Side-chain changes in a minibinder for the thioesterase THEM4

The target is acyl-coenzyme A thioesterase THEM4 from Clostridia, possibly a single domain of it.

Target sequence: MPKGLSPEDNWCFACGPANPIGLKLSFYEEGEKVKARFRVKPEHQGWPGLVHGGLLATLCDEAMAQWLWRRGFVAFTGELKVRFRRGVAVGEEVLVEAWLKERKGPLFLLAAQVLNAAGLPAVTAEGKFILKGHNP

Starting binder sequence: DKEEEELYKIFAENIENALRMIRAAIELIEELKKEYKDYAWILEIMIDILKDHEEEVRENFPEEILRNTFYVIMENIRFLRKMVEEEERKR

Co-folded model of the target and the binder:
Amino acid sequence: MPKGLSPEDNWCFACGPANPIGLKLSFYEEGEKVKARFRVKPEHQGWPGLVHGGLLATLCDEAMAQWLWRRGFVAFTGELKVRFRRGVAVGEEVLVEAWLKERKGPLFLLAAQVLNAAGLPAVTAEGKFILKGHNP
Amino acid sequence: DKEEEELYKIFAENIENALRMIRAAIELIEELKKEYKDYAWILEIMIDILKDHEEEVRENFPEEILRNTFYVIMENIRFLRKMVEEEERKR
């Protein structure tokens, strides 16, 4: 996450180790993508037995931000477009992944998806991120 | 590239040059925002980012900030050039 931020000060809801209600996502790189696995717990529910859709959108947003951050880019989310394809059950482990579609100067067009346990898209997303700085 | 590095040297030569170039970039984007309304959302974000850079440069003048600001300006210009070219081709 941000340079110079100690783990005890990282309260990011998605990846921060200090956030007691955080998702604690741990991302890794594979090829041109960043990825993380996430197991849905009961406290992540929206509809009974199913993960809250907004939480799946959070996985996508964080994955896209991680793609940028790992390459030294500081960027703001300008637009997030999310399409919900399938529900995800409590107890299910999903894979979120993100990659660059296109870069137009300060504009990064990223894509992300959440794959369910069967390997099918539960959520697909696109994000437009605007460059604020670069610390490679 | 050589031209871009020479431009950086002018930008970073003194605080007046740096502030002048940041302000010029902001003013250019403000004008384009008026004409290219479908892009207003991204152009407004670019303006806000440059205003933050302007304030940082005014408070300090360290090389790291200047390099970051210049990089953002040049990326913005690349986008704006392509945006104008593409939109004018449609007319």
């Amino acid at each position: 996450m941000p340079k110079g931020l100690s783990p005890e000060d990282n309260w990011c809801f998605a990846c921060g180790p200090a956030n007691p209600i955080g998702l604690k996502l741990s991302f890794y790189e594979e090829g041109e993508k960043v990825k993380a696995r996430f197991r849905v717990k009961p406290e992540h529910q929206g509809w009974p037995g199913l993960v809250h859709g907004g939480l799946l959108a959070t996985l996508c947003d964080e994955a896209m931000a991680q793609w940028l951050w790992r390459r030294g880019f500081v960027a703001f989310t300008g637009e997030l477009k999310v399409r919900f394809r399938r529900g995800v059950a409590v107890g299910e482990e999903v894979l979120v992944e993100a990659w660059l579609k296109e870069r137009k100067g300060p504009l990064f067009l990223l894509a992300a998806q959440v794959l369910n346990a069967a390997g099918l898209p539960a959520v697909t997303a696109e994000g437009k991120f605007i460059l604020k700085g670069h610390n490679p | 590239d050589k031209e871009e590095e020479e431009l950086y040297k002018i930008f970073a030569e003194n605080i007046e040059n740096a502030l002048r170039m940041i302000r010029a970039a902001i003013e250019l984007i403000e004008e384009l925002k008026k004409e290219y309304k479908d892009y207003a959302w991204i152009l407004e974000i670019m303006i806000d980012i440059l205003k933050d850079h302007e304030e940082e440069v005014r408070e300090n003048f360290p090389e790291e900030i200047l390099r970051n600001t210049f990089y953002v300006i040049m990326e913005n210009i690349r986008f704006l050039r392509k945006m104008v070219e593409e939109e004018e081709r449609k007319r």

Every structure and outcome here comes from computation, and none from measurement.

Following Y71T + V72Y, predicted affinity decreases sharply relative to the starting design. The binder's Y71 hydrogen-bonds to target R103 and lies against target L131 and H134, while its V72 also meets that leucine. Threonine probably lacks the reach, and the new tyrosine may crowd the site, but the variant cannot be placed reliably. The starting design remains the current lead.

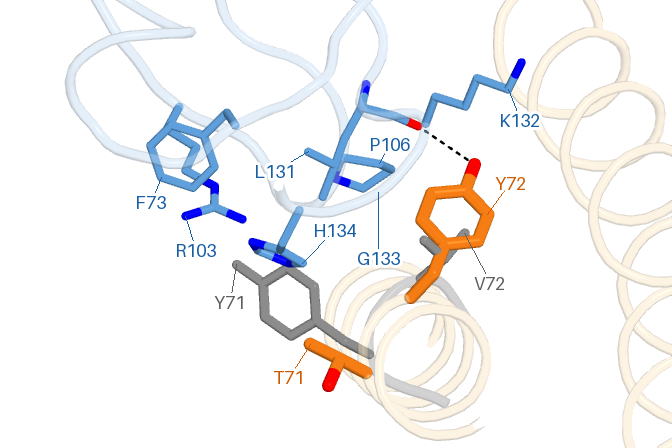
Y71T + V72Y, with old side chains gray and new ones orange, beside target R103, L131 and H134 in blue. Only one of the repeated predictions is pictured each time, with dashes for its possible hydrogen bonds; some don't hold up in repeat predictions, and the text doesn't count them.

The D48M + N68S variant is predicted to be an improved binder and becomes the current lead. Where D48 has no lasting contact, methionine rests on target F76, a plausible hydrophobic gain. Serine gives up asparagine's contact with target G133 but keeps the hydrogen bond to the backbone of target H134. Binder Y71 also gains target F73. Either change could be responsible.

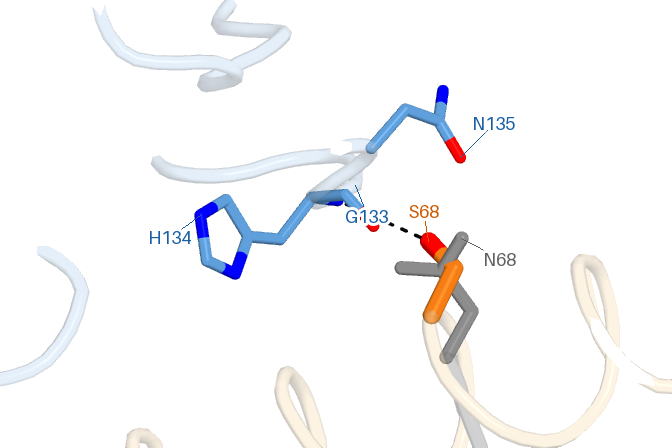
N68S beside target G133, H134 and N135.

The K37P + I65V + E75Q variant is expected to be less able to bind than the current lead and is dropped. Glutamine turns the salt bridge with target R103 into a hydrogen bond and still touches target G105, P106 and L131. Binder positions 37 and 65 make no persistent contact, although proline could disturb the third helix.

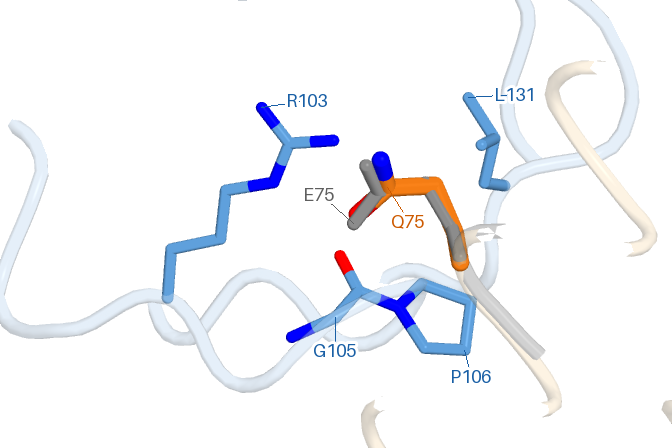
E75Q among target R103, G105, P106 and L131.

In the prediction, K9R + D52E + E75Q strengthens the interaction, and all three changes are carried forward. In the preceding lead, D52 only grazes target K132, whereas glutamate, one methylene longer, forms a salt bridge. Binder residue 9 stays out of contact, and Q75 again trades the salt bridge with target R103 for a hydrogen bond. That trade is evidently tolerable, and the added reach of E52 is a likely, though unisolated, source of the gain.

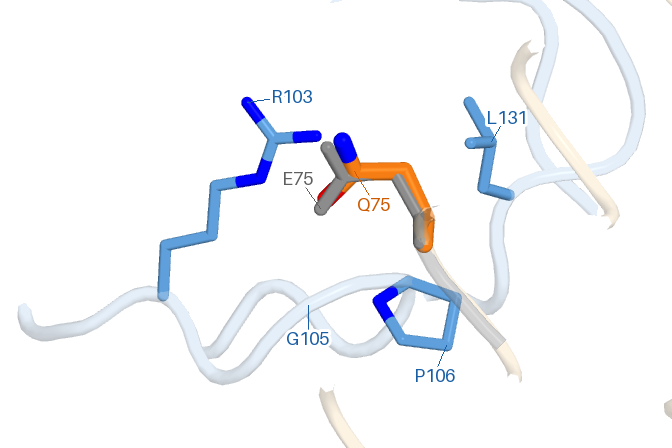
E75Q facing target R103, P106 and L131.

Computed affinity after I42L + N76M stands far below that of the current lead. Leucine meets target L107 and I130 just as isoleucine does, and methionine settles against target P106, which asparagine only brushes. Binder W41 loses target I130, but the contacts do little to explain so large a fall.

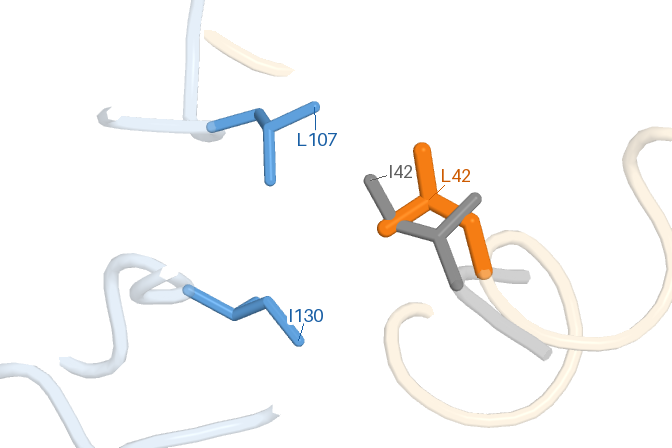
I42L beside target L107 and I130.

The change set K33R + S68N + Y71E is modelled as strongly destabilizing for binding. Binder residue 33 remains off the interface, and N68 retains the backbone hydrogen bond to target H134. Glutamate also touches that histidine but gives up tyrosine's contacts with target F73, R103 and L131. Binder W41 and V72 lose target I130 and L131, respectively. Removal of the aromatic ring seems the likeliest cause.

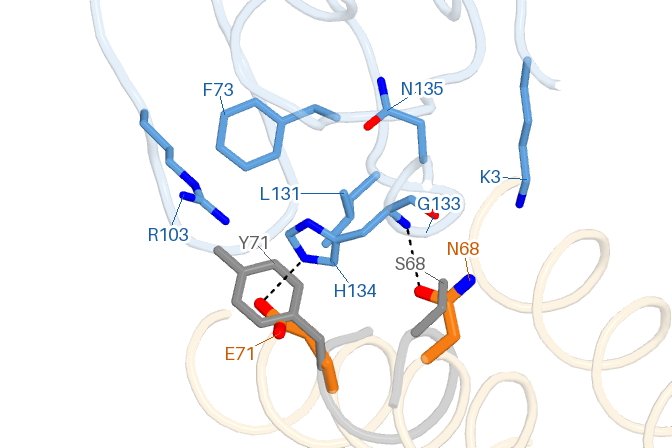
S68N + Y71E near target F73, R103, L131 and H134.

Following I49M + F79E, expected affinity decreases steeply from that of the current lead. The binder's I49 lies against target I130 and K132, and its F79 against target K104 and P106. No dependable arrangement emerges for the variant. A carboxylate may be a poor substitute for a ring beside proline, and flexible methionine may fit less snugly than isoleucine.

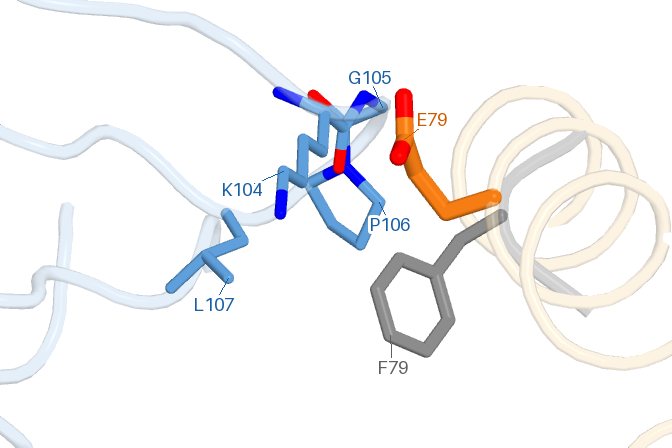
F79E superimposed on the earlier design's pose, near target K104, P106 and L107.

For A24E + R78K, the computed verdict is an improved binder, which becomes the current lead. Neither position, in the binder's second and fourth helices respectively, holds a steady contact with the target before or after. The contacts do not explain this gain.

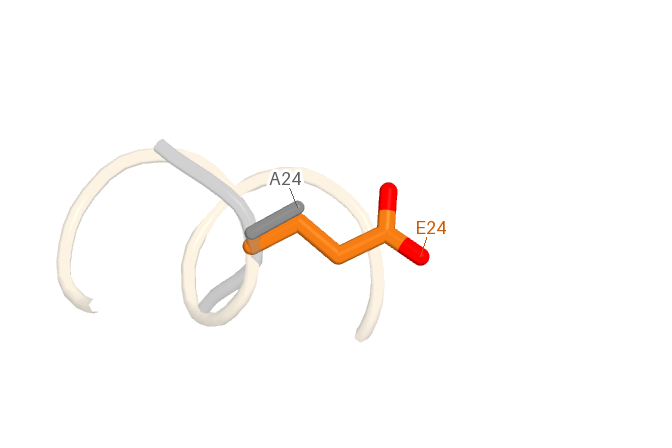
A24E, with no target residue near enough to be drawn.

The E52D + Q75M variant is predicted to be far less able to bind, and its position on the target is uncertain. Aspartate shortens the side chain that pairs with target K132, and methionine removes the amide that hydrogen-bonds to target R103. Weakening both polar links could account for the result.

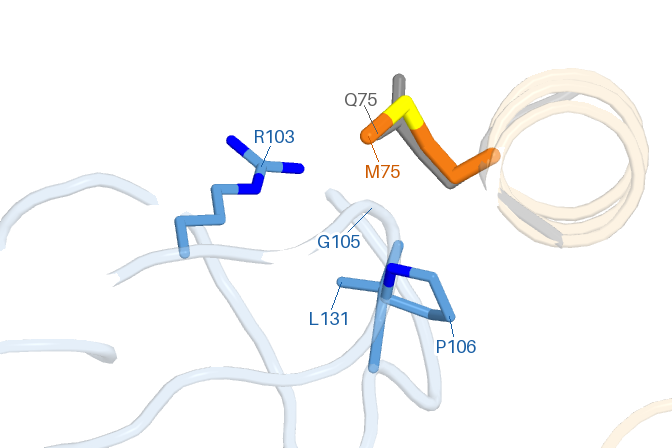
Q75M laid onto the earlier design's pose, among target R103, G105, P106 and L131.

As modelled, W41E + I49W greatly weakens the interaction. The binder's W41 covers target K128 and I130, and its I49 touches target I130 and K132. The variant has no trustworthy placement, but it plausibly strips nonpolar cover from one side of that isoleucine while forcing too much bulk onto the other.

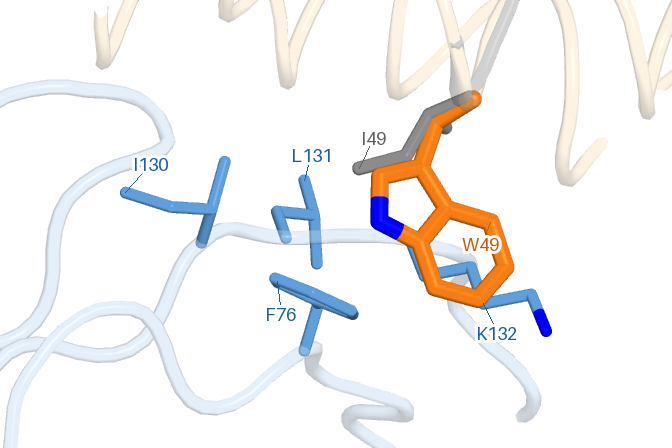
I49W overlaid on the earlier design's pose, near target F76, I130 and K132.

Predicted affinity after I45V + Q75L stands far below that of the current lead. Valine trims a side chain that reaches target F76 and I130, and leucine cannot reproduce glutamine's hydrogen bond to target R103. Either loss could matter, and the variant's own contacts are too uncertain to read.

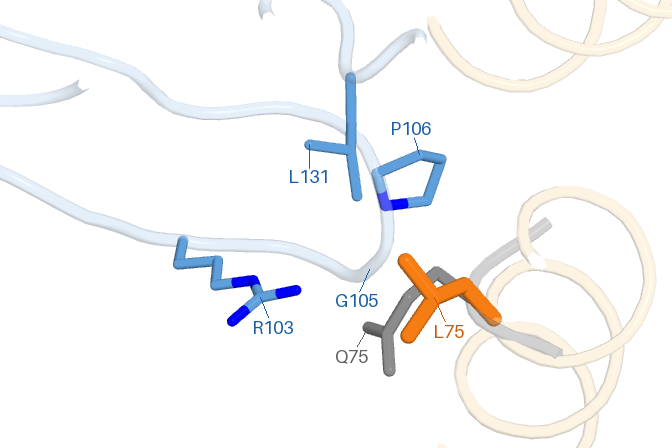
Q75L beside target R103, G105, P106 and L131.

The pair Y71E + K78I is computed to be highly destabilizing for binding. Isoleucine merely skims target G105, where lysine has no regular partner. Glutamate again keeps only target H134, losing target F73, R103 and L131. The recurrence suggests that a nearby arginine is not enough to make an acid suit this aromatic site.

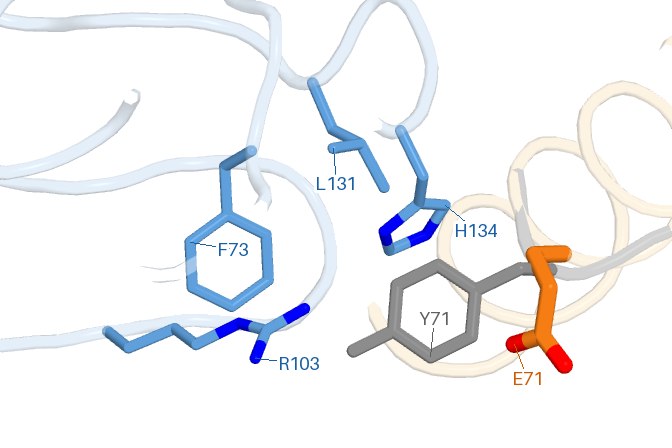
Y71E among target F73, R103, L131 and H134.

Following S68V + Q75E, modelled affinity decreases relative to the current lead. Valine touches target G133, but serine's hydrogen bond to the backbone of target H134 disappears. Glutamate restores the salt bridge with target R103 and loses target G105, while binder Y71 parts from target F73. Regaining an ion pair apparently does not offset these losses.

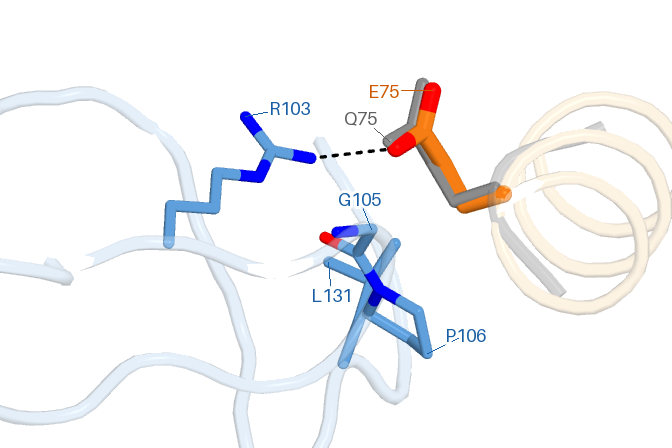
Q75E near target R103, G105, P106 and L131.

The E52W + F79W variant is predicted to be a severely impaired binder. W52 leans on target K132 without the former salt bridge. W79 keeps phenylalanine's contacts with target K104 and P106 and adds target L107. The missing charge is the more visible defect, although the bulk of either tryptophan could contribute.

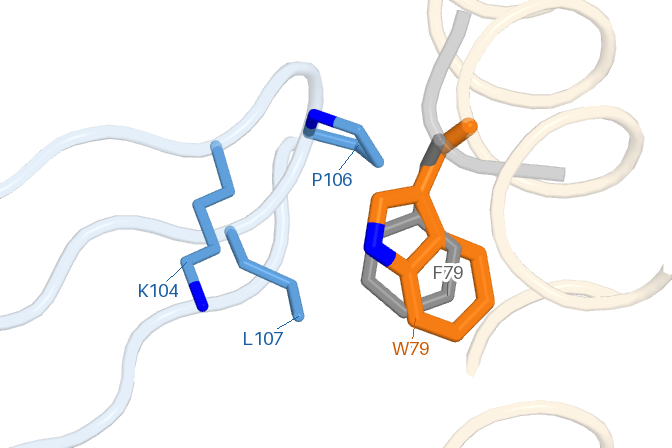
F79W against target K104, P106 and L107.

The E59R + Y71E variant is expected to be much less able to bind, and no reliable complex is obtained. The binder's E59 has no stable target contact to lose, so suspicion again falls on removing the tyrosine that spans target F73, R103, L131 and H134.

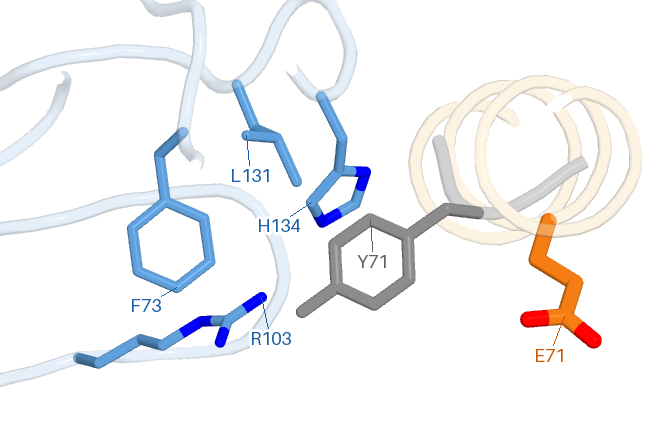
Y71E beside target F73, R103, L131 and H134.

By prediction, S68Y + Y71D weakens the interaction drastically. Aspartate has neither the ring nor the reach of binder Y71, and a tyrosine may be too large where serine bonds to the backbone of target H134. Both explanations are tentative, since the variant finds no convincing position.

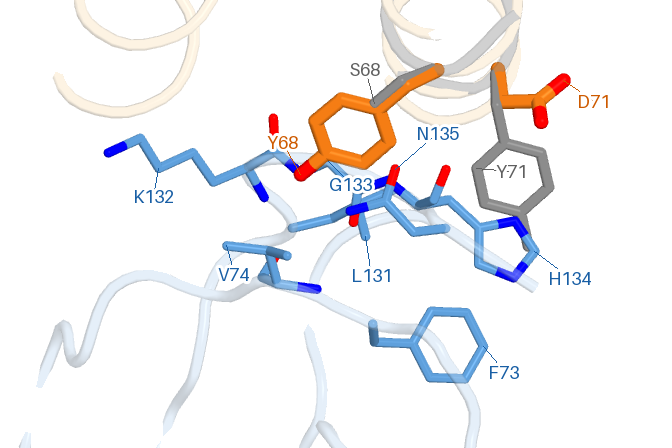
S68Y + Y71D set onto the earlier design's pose, near target F73, L131, G133 and H134.

Computed affinity after T69I + F79Y stands above that of the current lead, and both changes are kept. Tyrosine preserves the ring contacts with target K104 and P106 and extends to target L107. Binder residue 69 has no sustained contact in either form, while binder H53 and V72 gain packing against target K132. A subtle reseating may be involved, and neither change can take sole credit.

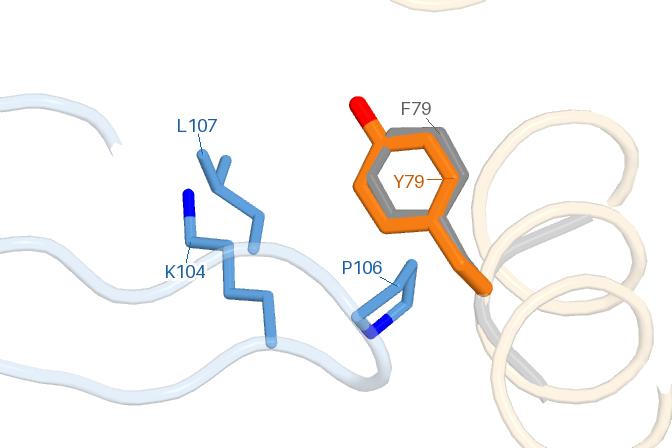
F79Y beside target K104, P106 and L107.

The pair I45Y + H53W is modelled as severely destabilizing for binding. The binder's I45 fits against target F76 and I130, and its H53 both touches target K132 and hydrogen-bonds to that residue's backbone. Larger rings may push the third helix away from these target strands, though the variant's geometry is unresolved.

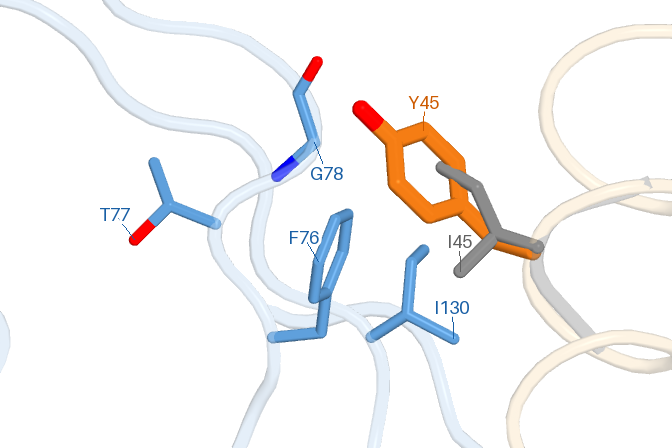
I45Y placed on the earlier design's pose, near target F76, G78 and I130.

The best design overall carries K9R + A24E + D48M + D52E + N68S + T69I + E75Q + R78K + F79Y. It is predicted to bind far better than the starting design, with a confidently modelled interface.

Final binder sequence: DKEEEELYRIFAENIENALRMIREAIELIEELKKEYKDYAWILEIMIMILKEHEEEVRENFPEEILRSIFYVIMQNIKYLRKMVEEEERKR

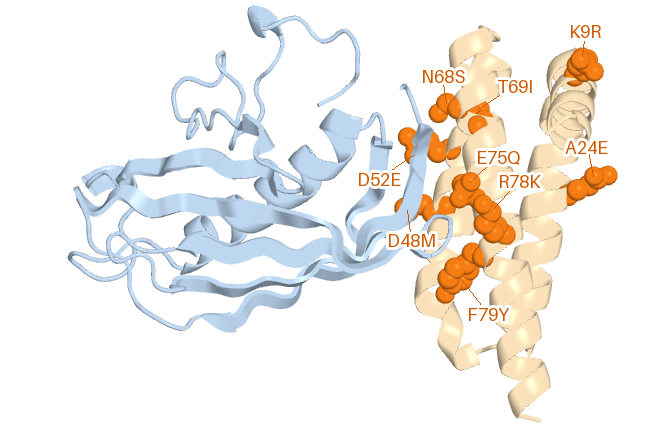
The final complex, with the target pale blue, the binder pale orange and side chains that differ from the start as orange spheres.

Because every variant combines changes, preferences at single positions are inferences. On the binder's third helix, the predictions favor a hydrophobic face of W41, I42, I45, M48 and I49 over target F76, L107, I130 and the neighbouring lysines. Beside it, they favor a long acidic side chain at position 52 to pair with target K132, and retention of H53 at that lysine's backbone.

On the fourth helix, they favor a small hydrogen-bonding residue at position 68 for the backbone of target H134, tyrosine at 71 to combine ring packing with a hydrogen bond to target R103, and compact V72 against target L131. Position 75 suits a polar partner for target R103, which need not be charged, and position 79 suits tyrosine or phenylalanine against target P106. The predictions disfavor variants that put acids in place of the binder's aromatic residues at 41, 71 or 79, make 68 or 75 nonpolar, shorten or neutralize E52, or alter the size or shape of the interface isoleucines.